# Binder swaps against an ArsR family transcriptional regulator

The target was a bacterial ArsR family transcriptional regulator.

Target sequence: MDKITAITLFESLASGVRLDIYRLLVRQCNAGMVAGEIASTLDVPPTNLSFHLKALTQAGMLTVTQEGRYQRYRANLPQMLDLIAYLTEECCAGQPEQCLDPGTLSPCAPPVSSPESPIPTRSKS

Starting minibinder: QPDVADRLMGKSAEENIRILSRYLDLLERLGVKDPFYGAHDILLALADQYSRLGRYAERDRALRDAARAAPPKDRAHHREMEREIRRAQ

Predicted complex (target, then binder):
């Protein structure tokens, strides 16, 4: 991922309505939702919602598939994970031991359950 | 600058037409780029506002202009929006 792509993804989420849409669709997982379901759930006018869905889809935060006369929207979780990986790449200048503080989980490693033993940062890949 | 879609919330159709017409001028006449929206998107929004006011000749003109401006990747979205706009009539 490059800086321009990351900026576009952030711009697409810089709206209260778009954050609500994205989080709603994350909860739906692979089922997704059609625009009418999203509009009624979030109480957003359907034609205004279409702008927000266009922005999120154009940025790559959502995927869309045709379902008869309707389009079904899903959160693009792989894209979000790529953004998080881009932001946390080279955490502590690639020195994971500097990210580990006694009594806290390292922000440089994937979350795991180990309250007495911080998880080392994994290598870039 | 607030996103154009957020700027339309809670306003009258007449005020939204002014906002959208100015934004269309930025995109088409002044060459301003938007990371998400093209002129076809703004024209669809204009058609919606005209429909809310019963200005159907202006709505239908905006829908035709939007269809001509729509990239191939956006044609399914355009058809969905046109159906929604016409259904409110």
């Amino acid at each position: 991922m490059d800086k321009i792509t990351a900026i576009t993804l952030f711009e697409s989420l810089a709206s209260g309505v778009r954050l609500d849409i994205y989080r709603l669709l994350v909860r739906q997982c692979n089922a997704g939702m059609v625009a009418g379901e999203i509009a009624s759930t979030l109480d957003v006018p359907p034609t205004n919602l279409s702008f927000h869905l266009k922005a999120l889809t154009q940025a790559g935060m959502l995927t869309v598939t045709q379902e008869g006369r309707y389009q079904r929207y899903r959160a693009n979780l792989p894209q979000m994970l790529d953004l998080i990986a881009y932001l946390t790449e080279e955490c502590c200048a690639g020195q994971p031991e500097q990210c580990l503080d006694p009594g806290t989980l390292s922000p440089c490693a994937p979350p795991v359950s180990s309250p007495e033993s911080p998880i080392p940062t994994r290598s870039k890949s | 600058q607030p996103d154009v879609a957020d700027r339309l919330m809670g306003k009258s159709a007449e005020e939204n037409i002014r906002i959208l017409s100015r934004y269309l001028d930025l995109l088409e006449r002044l060459g301003v780029k938007d990371p998400f929206y093209g002129a076809h998107d703004i024209l669809l929004a204009l058609a919606d506002q005209y429909s809310r006011l019963g200005r159907y000749a202006e709505r239908d003109r905006a829908l035709r202009d939007a269809a001509r401006a729509a990239p191939p990747k956006d044609r399914a979205h355009h058809r969905e929006m046109e159906r929604e706009i016409r259904r409110a009539q």

All structures and binding changes described here were computed, and none was measured.

## Step 1: p.Phe36Asn

In the presence of p.Phe36Asn, predicted binding was greatly diminished. Phe36, in a binder loop, had rested against the target's Thr8, Glu11, Ser12 and Ala55. The variant could not be placed reliably, but a small polar amide probably made a poor substitute for the hydrophobic ring. The starting design remained the baseline.

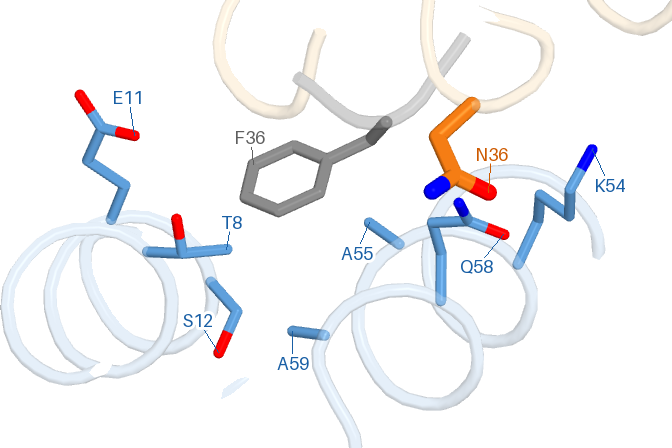
The p.Phe36Asn variant laid onto the baseline pose, with the old side chain gray, the new one orange and target residues, including Glu11, Ser12 and Ala55, blue. These views use one predicted model apiece and draw its polar contacts as dashes; the text follows the consensus of the predictions, so the two can differ.

## Step 2: p.Phe36His

Compared with the baseline, the binder carrying p.Phe36His lost predicted affinity and was dropped. Its position on the target was also uncertain. Histidine kept a ring in the loop and cost less than asparagine, but was perhaps still too polar.

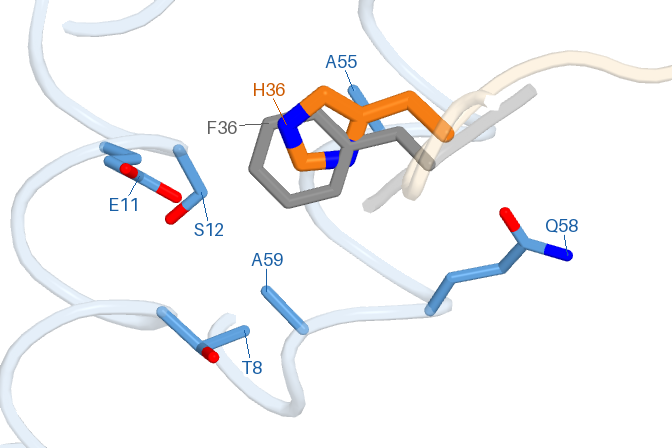
The p.Phe36His swap beside target Thr8, Glu11, Ser12 and Ala55.

## Step 3: p.Pro35Val

The p.Pro35Val variant was predicted to bind far more weakly than the baseline and was discarded. The loop proline had only grazed target Glu11 and Gln58, and no dependable arrangement emerged with valine. Proline restricts the backbone, so it may have helped position the binder's neighbouring Phe36.

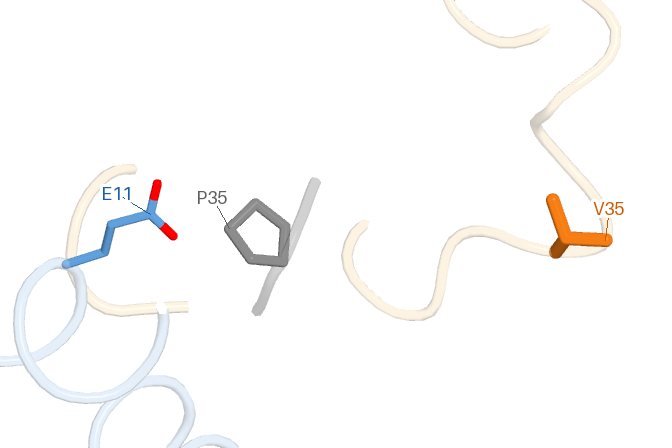
The p.Pro35Val variant laid onto the baseline pose near target Glu11.

## Step 4: p.Ile42Phe

With p.Ile42Phe, modelled binding was diminished, and the baseline stood. Both side chains reached target Phe51 from binder helix 3. Elsewhere, target Arg18 lost its salt bridge with binder Asp3 and gained a hydrogen bond to the backbone of binder Pro2, suggesting that the larger ring shifted the fit.

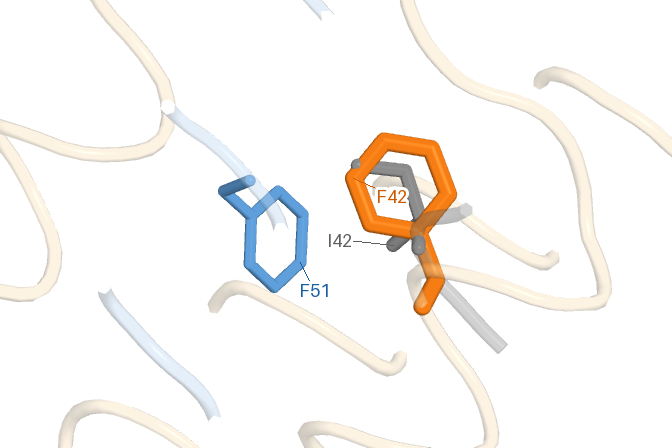
The p.Ile42Phe swap beside target Phe51.

## Step 5: p.His77Gln

Relative to the baseline, the binder carrying p.His77Gln gained predicted affinity. Glutamine preserved the hydrogen bond from binder helix 5 to target Ser50. Binder Glu80 gained a hydrogen bond to the backbone of target Gln71, while binder Asp41 stopped packing against target Lys54. The flexible amide may have let the helix settle more favorably. This variant became the baseline.

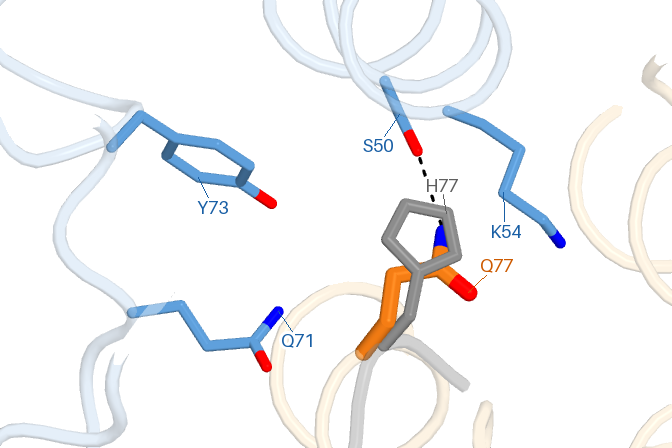
The p.His77Gln swap with target Ser50, Lys54, Gln71 and Tyr73.

## Step 6: p.Ala5Met

For the p.Ala5Met variant, computed binding was far stronger than the baseline's. Like alanine, this helix 1 methionine lay against target Phe51 and His52 and hydrogen-bonded through its backbone to target Asn48. Its longer, flexible side chain plausibly filled the space beside those rings better.

Binder Asp6 also gained packing against target Ser15 and Val17 and a hydrogen bond to the backbone of target Gly16. Binder Ile42 left target Phe51, and the hydrogen bonds from binder Gln77 and Glu80 to target Ser50 and Gln71 disappeared. The swap was carried forward.

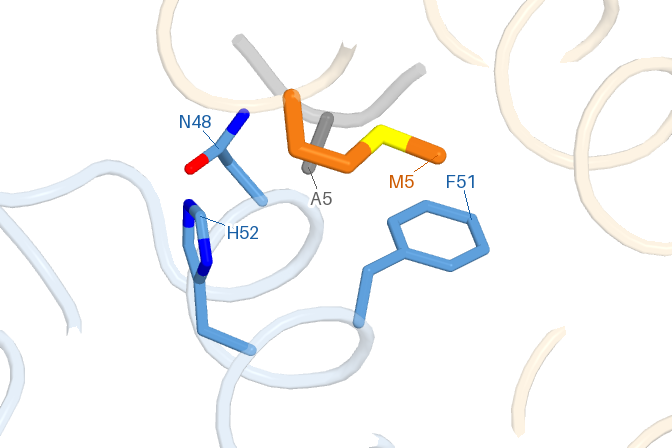
The p.Ala5Met swap among target Asn48, Phe51 and His52.

## Step 7: p.Gln77Phe and p.Glu84Met

With p.Gln77Phe and p.Glu84Met together in helix 5, predicted binding was enhanced. Binder Gln77 had by then been packing against and hydrogen-bonding to target Lys54, whereas phenylalanine spread across target Ser50, Phe51 and Lys54. Binder Met84 kept glutamate's contact with target Thr47 and added target Pro46. Broader nonpolar packing probably helped, though neither swap could be credited alone. Both entered the baseline.

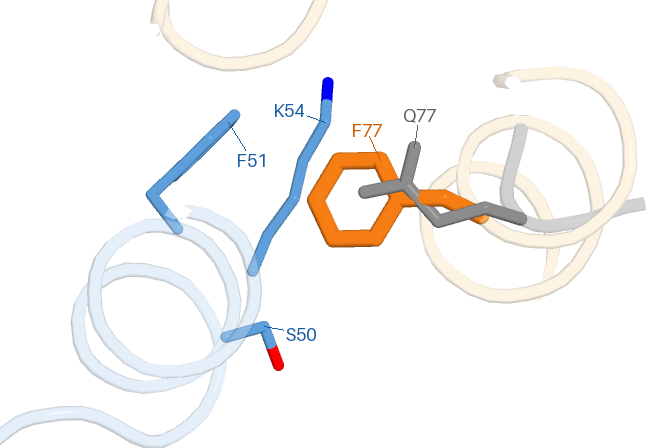
The p.Gln77Phe swap beside target Ser50, Phe51 and Lys54.

## Step 8: p.Ala45Trp

Against the baseline, the binder carrying p.Ala45Trp showed a large loss of predicted affinity and was set aside. The helix 3 alanine had sat against target Phe51, and tryptophan reached target Asn48 as well. However, binder Met5 lost its backbone hydrogen bond to that asparagine, and binder Asp6 and Met9 lost their packing against target Val17 and Val44, respectively. The bulky indole probably crowded the interface.

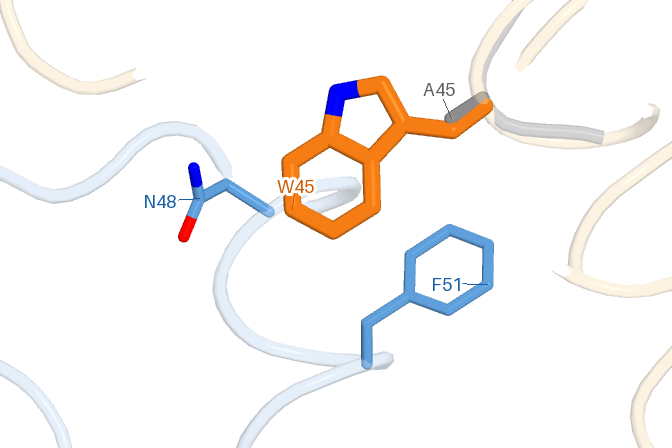
The p.Ala45Trp swap near target Asn48 and Phe51.

## Step 9: p.Ala45Phe

The p.Ala45Phe variant was modelled as binding far more weakly than the baseline, which stayed unchanged. The ring still met target Phe51, but binder Tyr37 lost its hydrogen bond to that residue's backbone, and binder Asp6 again left target Val17. Both aromatic swaps suggested that there was little room at this position.

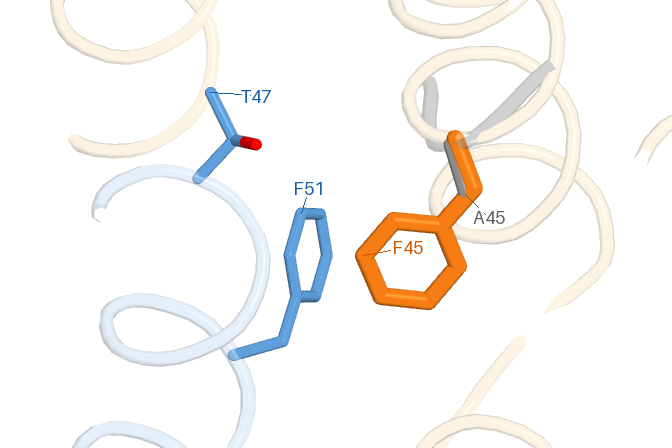
The p.Ala45Phe swap near target Thr47 and Phe51.

## Step 10: p.Phe36Leu and p.Tyr37His

In the presence of p.Phe36Leu and p.Tyr37His, predicted binding appeared essentially unaffected, and neither loop swap was kept. Binder Phe36 had covered target Glu11, Ser12, Ala55 and Ala59, of which leucine retained only Ser12. Histidine gave up tyrosine's hydrogen bond to target Phe51 and its packing there and at target Ala55, merely brushing target Arg18.

Binder Asp74 gained packing against target Lys54, while binder Met5 left target His52. The thinner contacts did not explain the tie, although leucine's hydrophobicity may have supplied what asparagine and histidine had lacked at position 36.

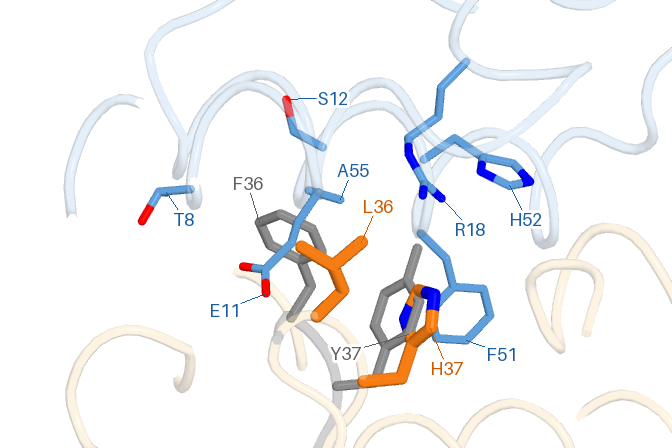
The p.Phe36Leu and p.Tyr37His swaps with target residues including Ser12, Arg18, Phe51 and Ala55.

## Step 11: p.Phe77Tyr

Compared with the baseline, the binder carrying p.Phe77Tyr showed little change in computed affinity. Tyrosine stayed against target Ser50 and Lys54 but left target Phe51. Binder Tyr37 traded its contacts with that phenylalanine for a hydrogen bond to target Arg18, possibly offsetting the losses. Phe77 remained in the baseline.

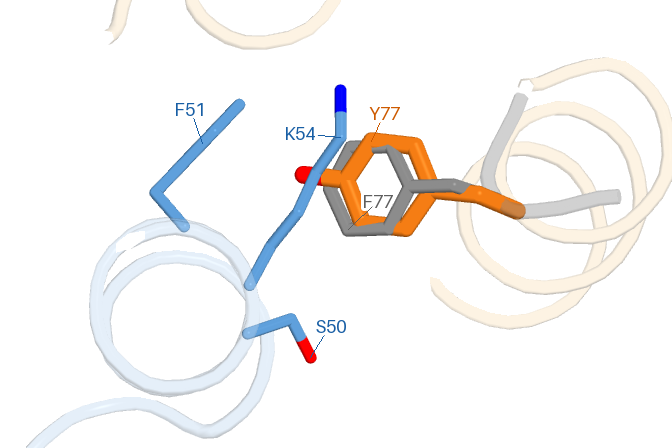
The p.Phe77Tyr swap beside target Ser50, Phe51 and Lys54.

## Step 12: p.Leu44Phe

For the p.Leu44Phe variant, predicted binding was weaker than the baseline's, so leucine stayed. It had packed against target Phe51 from helix 3, whereas phenylalanine only skimmed target Thr47 and Phe51. Binder Phe77 also lost contact with target Ser50 and Phe51, suggesting that the rigid new ring disturbed the surrounding fit.

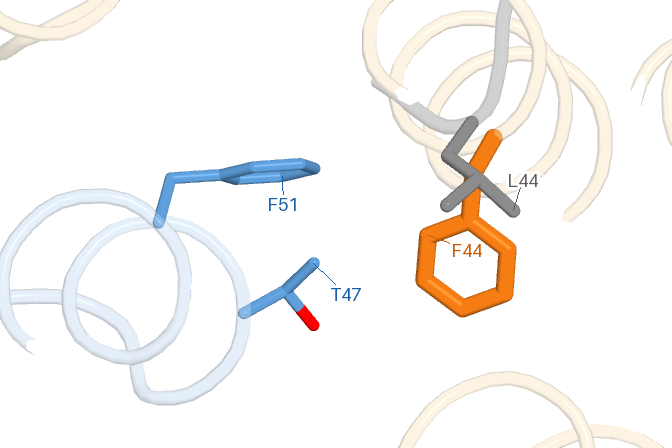
The p.Leu44Phe swap near target Thr47 and Phe51.

## Step 13: p.Phe77Tyr and p.Met84Arg

With p.Phe77Tyr and p.Met84Arg, modelled binding was diminished, and the pair was dropped. Tyrosine packed only against target Lys54. Arginine replaced methionine's packing at target Pro46 and Thr47 with a hydrogen bond to target Ser50, while binder Asp48 and Arg52 lost their hydrogen bonds to target Thr47. Since tyrosine alone had been roughly neutral, arginine was the likelier cause.

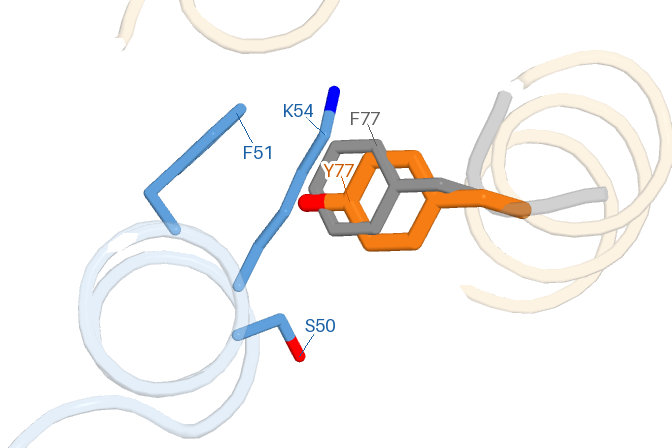
The p.Phe77Tyr swap from this pair, with target Ser50, Phe51 and Lys54.

## Step 14: p.Leu8Gln

Relative to the baseline, the binder carrying p.Leu8Gln suffered a large loss of predicted affinity and was discarded. Leucine, in helix 1, had scarcely reached target Asn48, and the variant's placement was unreliable, so contacts offered no explanation. Leucine may instead have supported the binder's own hydrophobic packing.

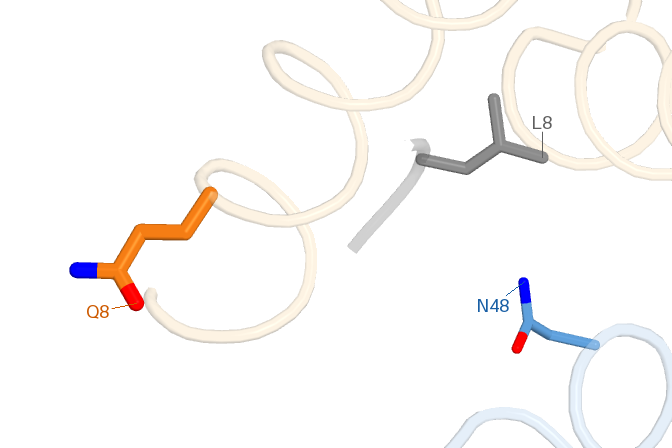
The p.Leu8Gln variant laid onto the baseline pose near target Asn48.

## Step 15: p.Pro35Lys

The p.Pro35Lys variant was predicted to bind more weakly than the baseline and was not kept. Lysine retained proline's packing against target Glu11, adding a salt bridge to it and a hydrogen bond to target Thr8. Among mixed changes elsewhere, binder Phe36 left target Ala59, and binder Arg52 lost its hydrogen bond to target Thr47. As with valine, losing proline may have unsettled the loop, here outweighing a complementary charge.

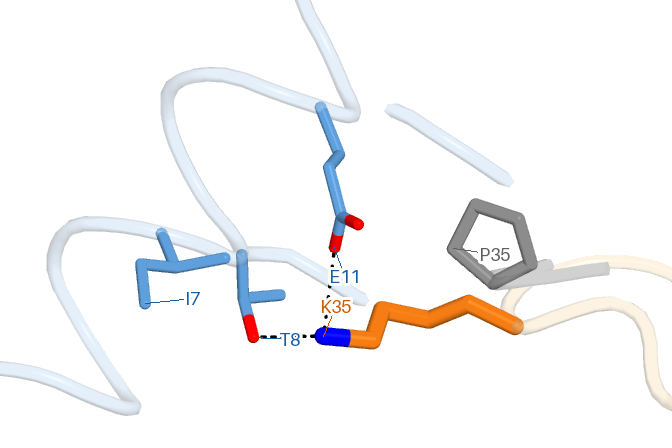
The p.Pro35Lys swap beside target Ile7, Thr8 and Glu11.

## Step 16: p.Phe77Trp

In the presence of p.Phe77Trp, computed binding appeared about the same, and the baseline stood. Tryptophan kept the packing against target Phe51 and Lys54 and hydrogen-bonded to target Ser50. Binder Tyr37 switched its hydrogen bond from target Phe51 to Arg18, while binder Met5 and Phe36 left target His52 and Ala59, respectively. Position 77 apparently accommodated aromatic rings of different sizes.

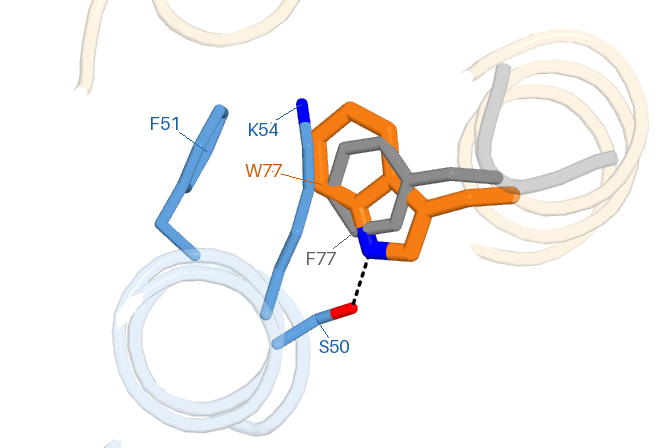
The p.Phe77Trp swap beside target Ser50, Phe51 and Lys54.

## The final design

The best design came from step 7 and differed from the start by p.Ala5Met, p.His77Phe and p.Glu84Met. It was predicted to bind far more strongly than the starting minibinder, with a confidently modelled interface.

Final sequence: QPDVMDRLMGKSAEENIRILSRYLDLLERLGVKDPFYGAHDILLALADQYSRLGRYAERDRALRDAARAAPPKDRAFHREMERMIRRAQ

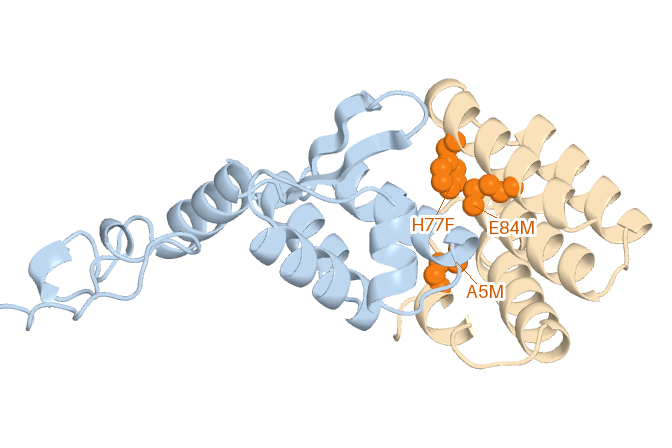
The final complex, with the target pale blue, the binder pale orange and the side chains changed from the start as orange spheres.

## What the predictions favored

The predictions favored nonpolar packing around target Phe51, supplied by binder Met5, Tyr37, Leu44, Ala45, Phe77 and Met81. Methionine at binder position 5 gave the clearest single gain, while position 77 accepted phenylalanine, tyrosine or tryptophan about equally. A hydrophobic side chain seemed to suit position 36, as did methionine at 84, beside target Pro46 and Thr47.

Polar contacts surrounded this patch, though none of the following was swapped directly. Binder Asp3 paired with target Arg18, and binder Asp41 and Asp74 with target Lys54. Binder Asp6 hydrogen-bonded to target Ser15, Gly16 and His52, and binder Asp48 and Arg52 to target Thr47.

On the binder, the predictions disfavored bulky rings at 42, 44 and especially 45, the polar replacements tried at 8 and 36, and probably arginine at 84. They favored keeping Pro35, even over a side chain that added a salt bridge.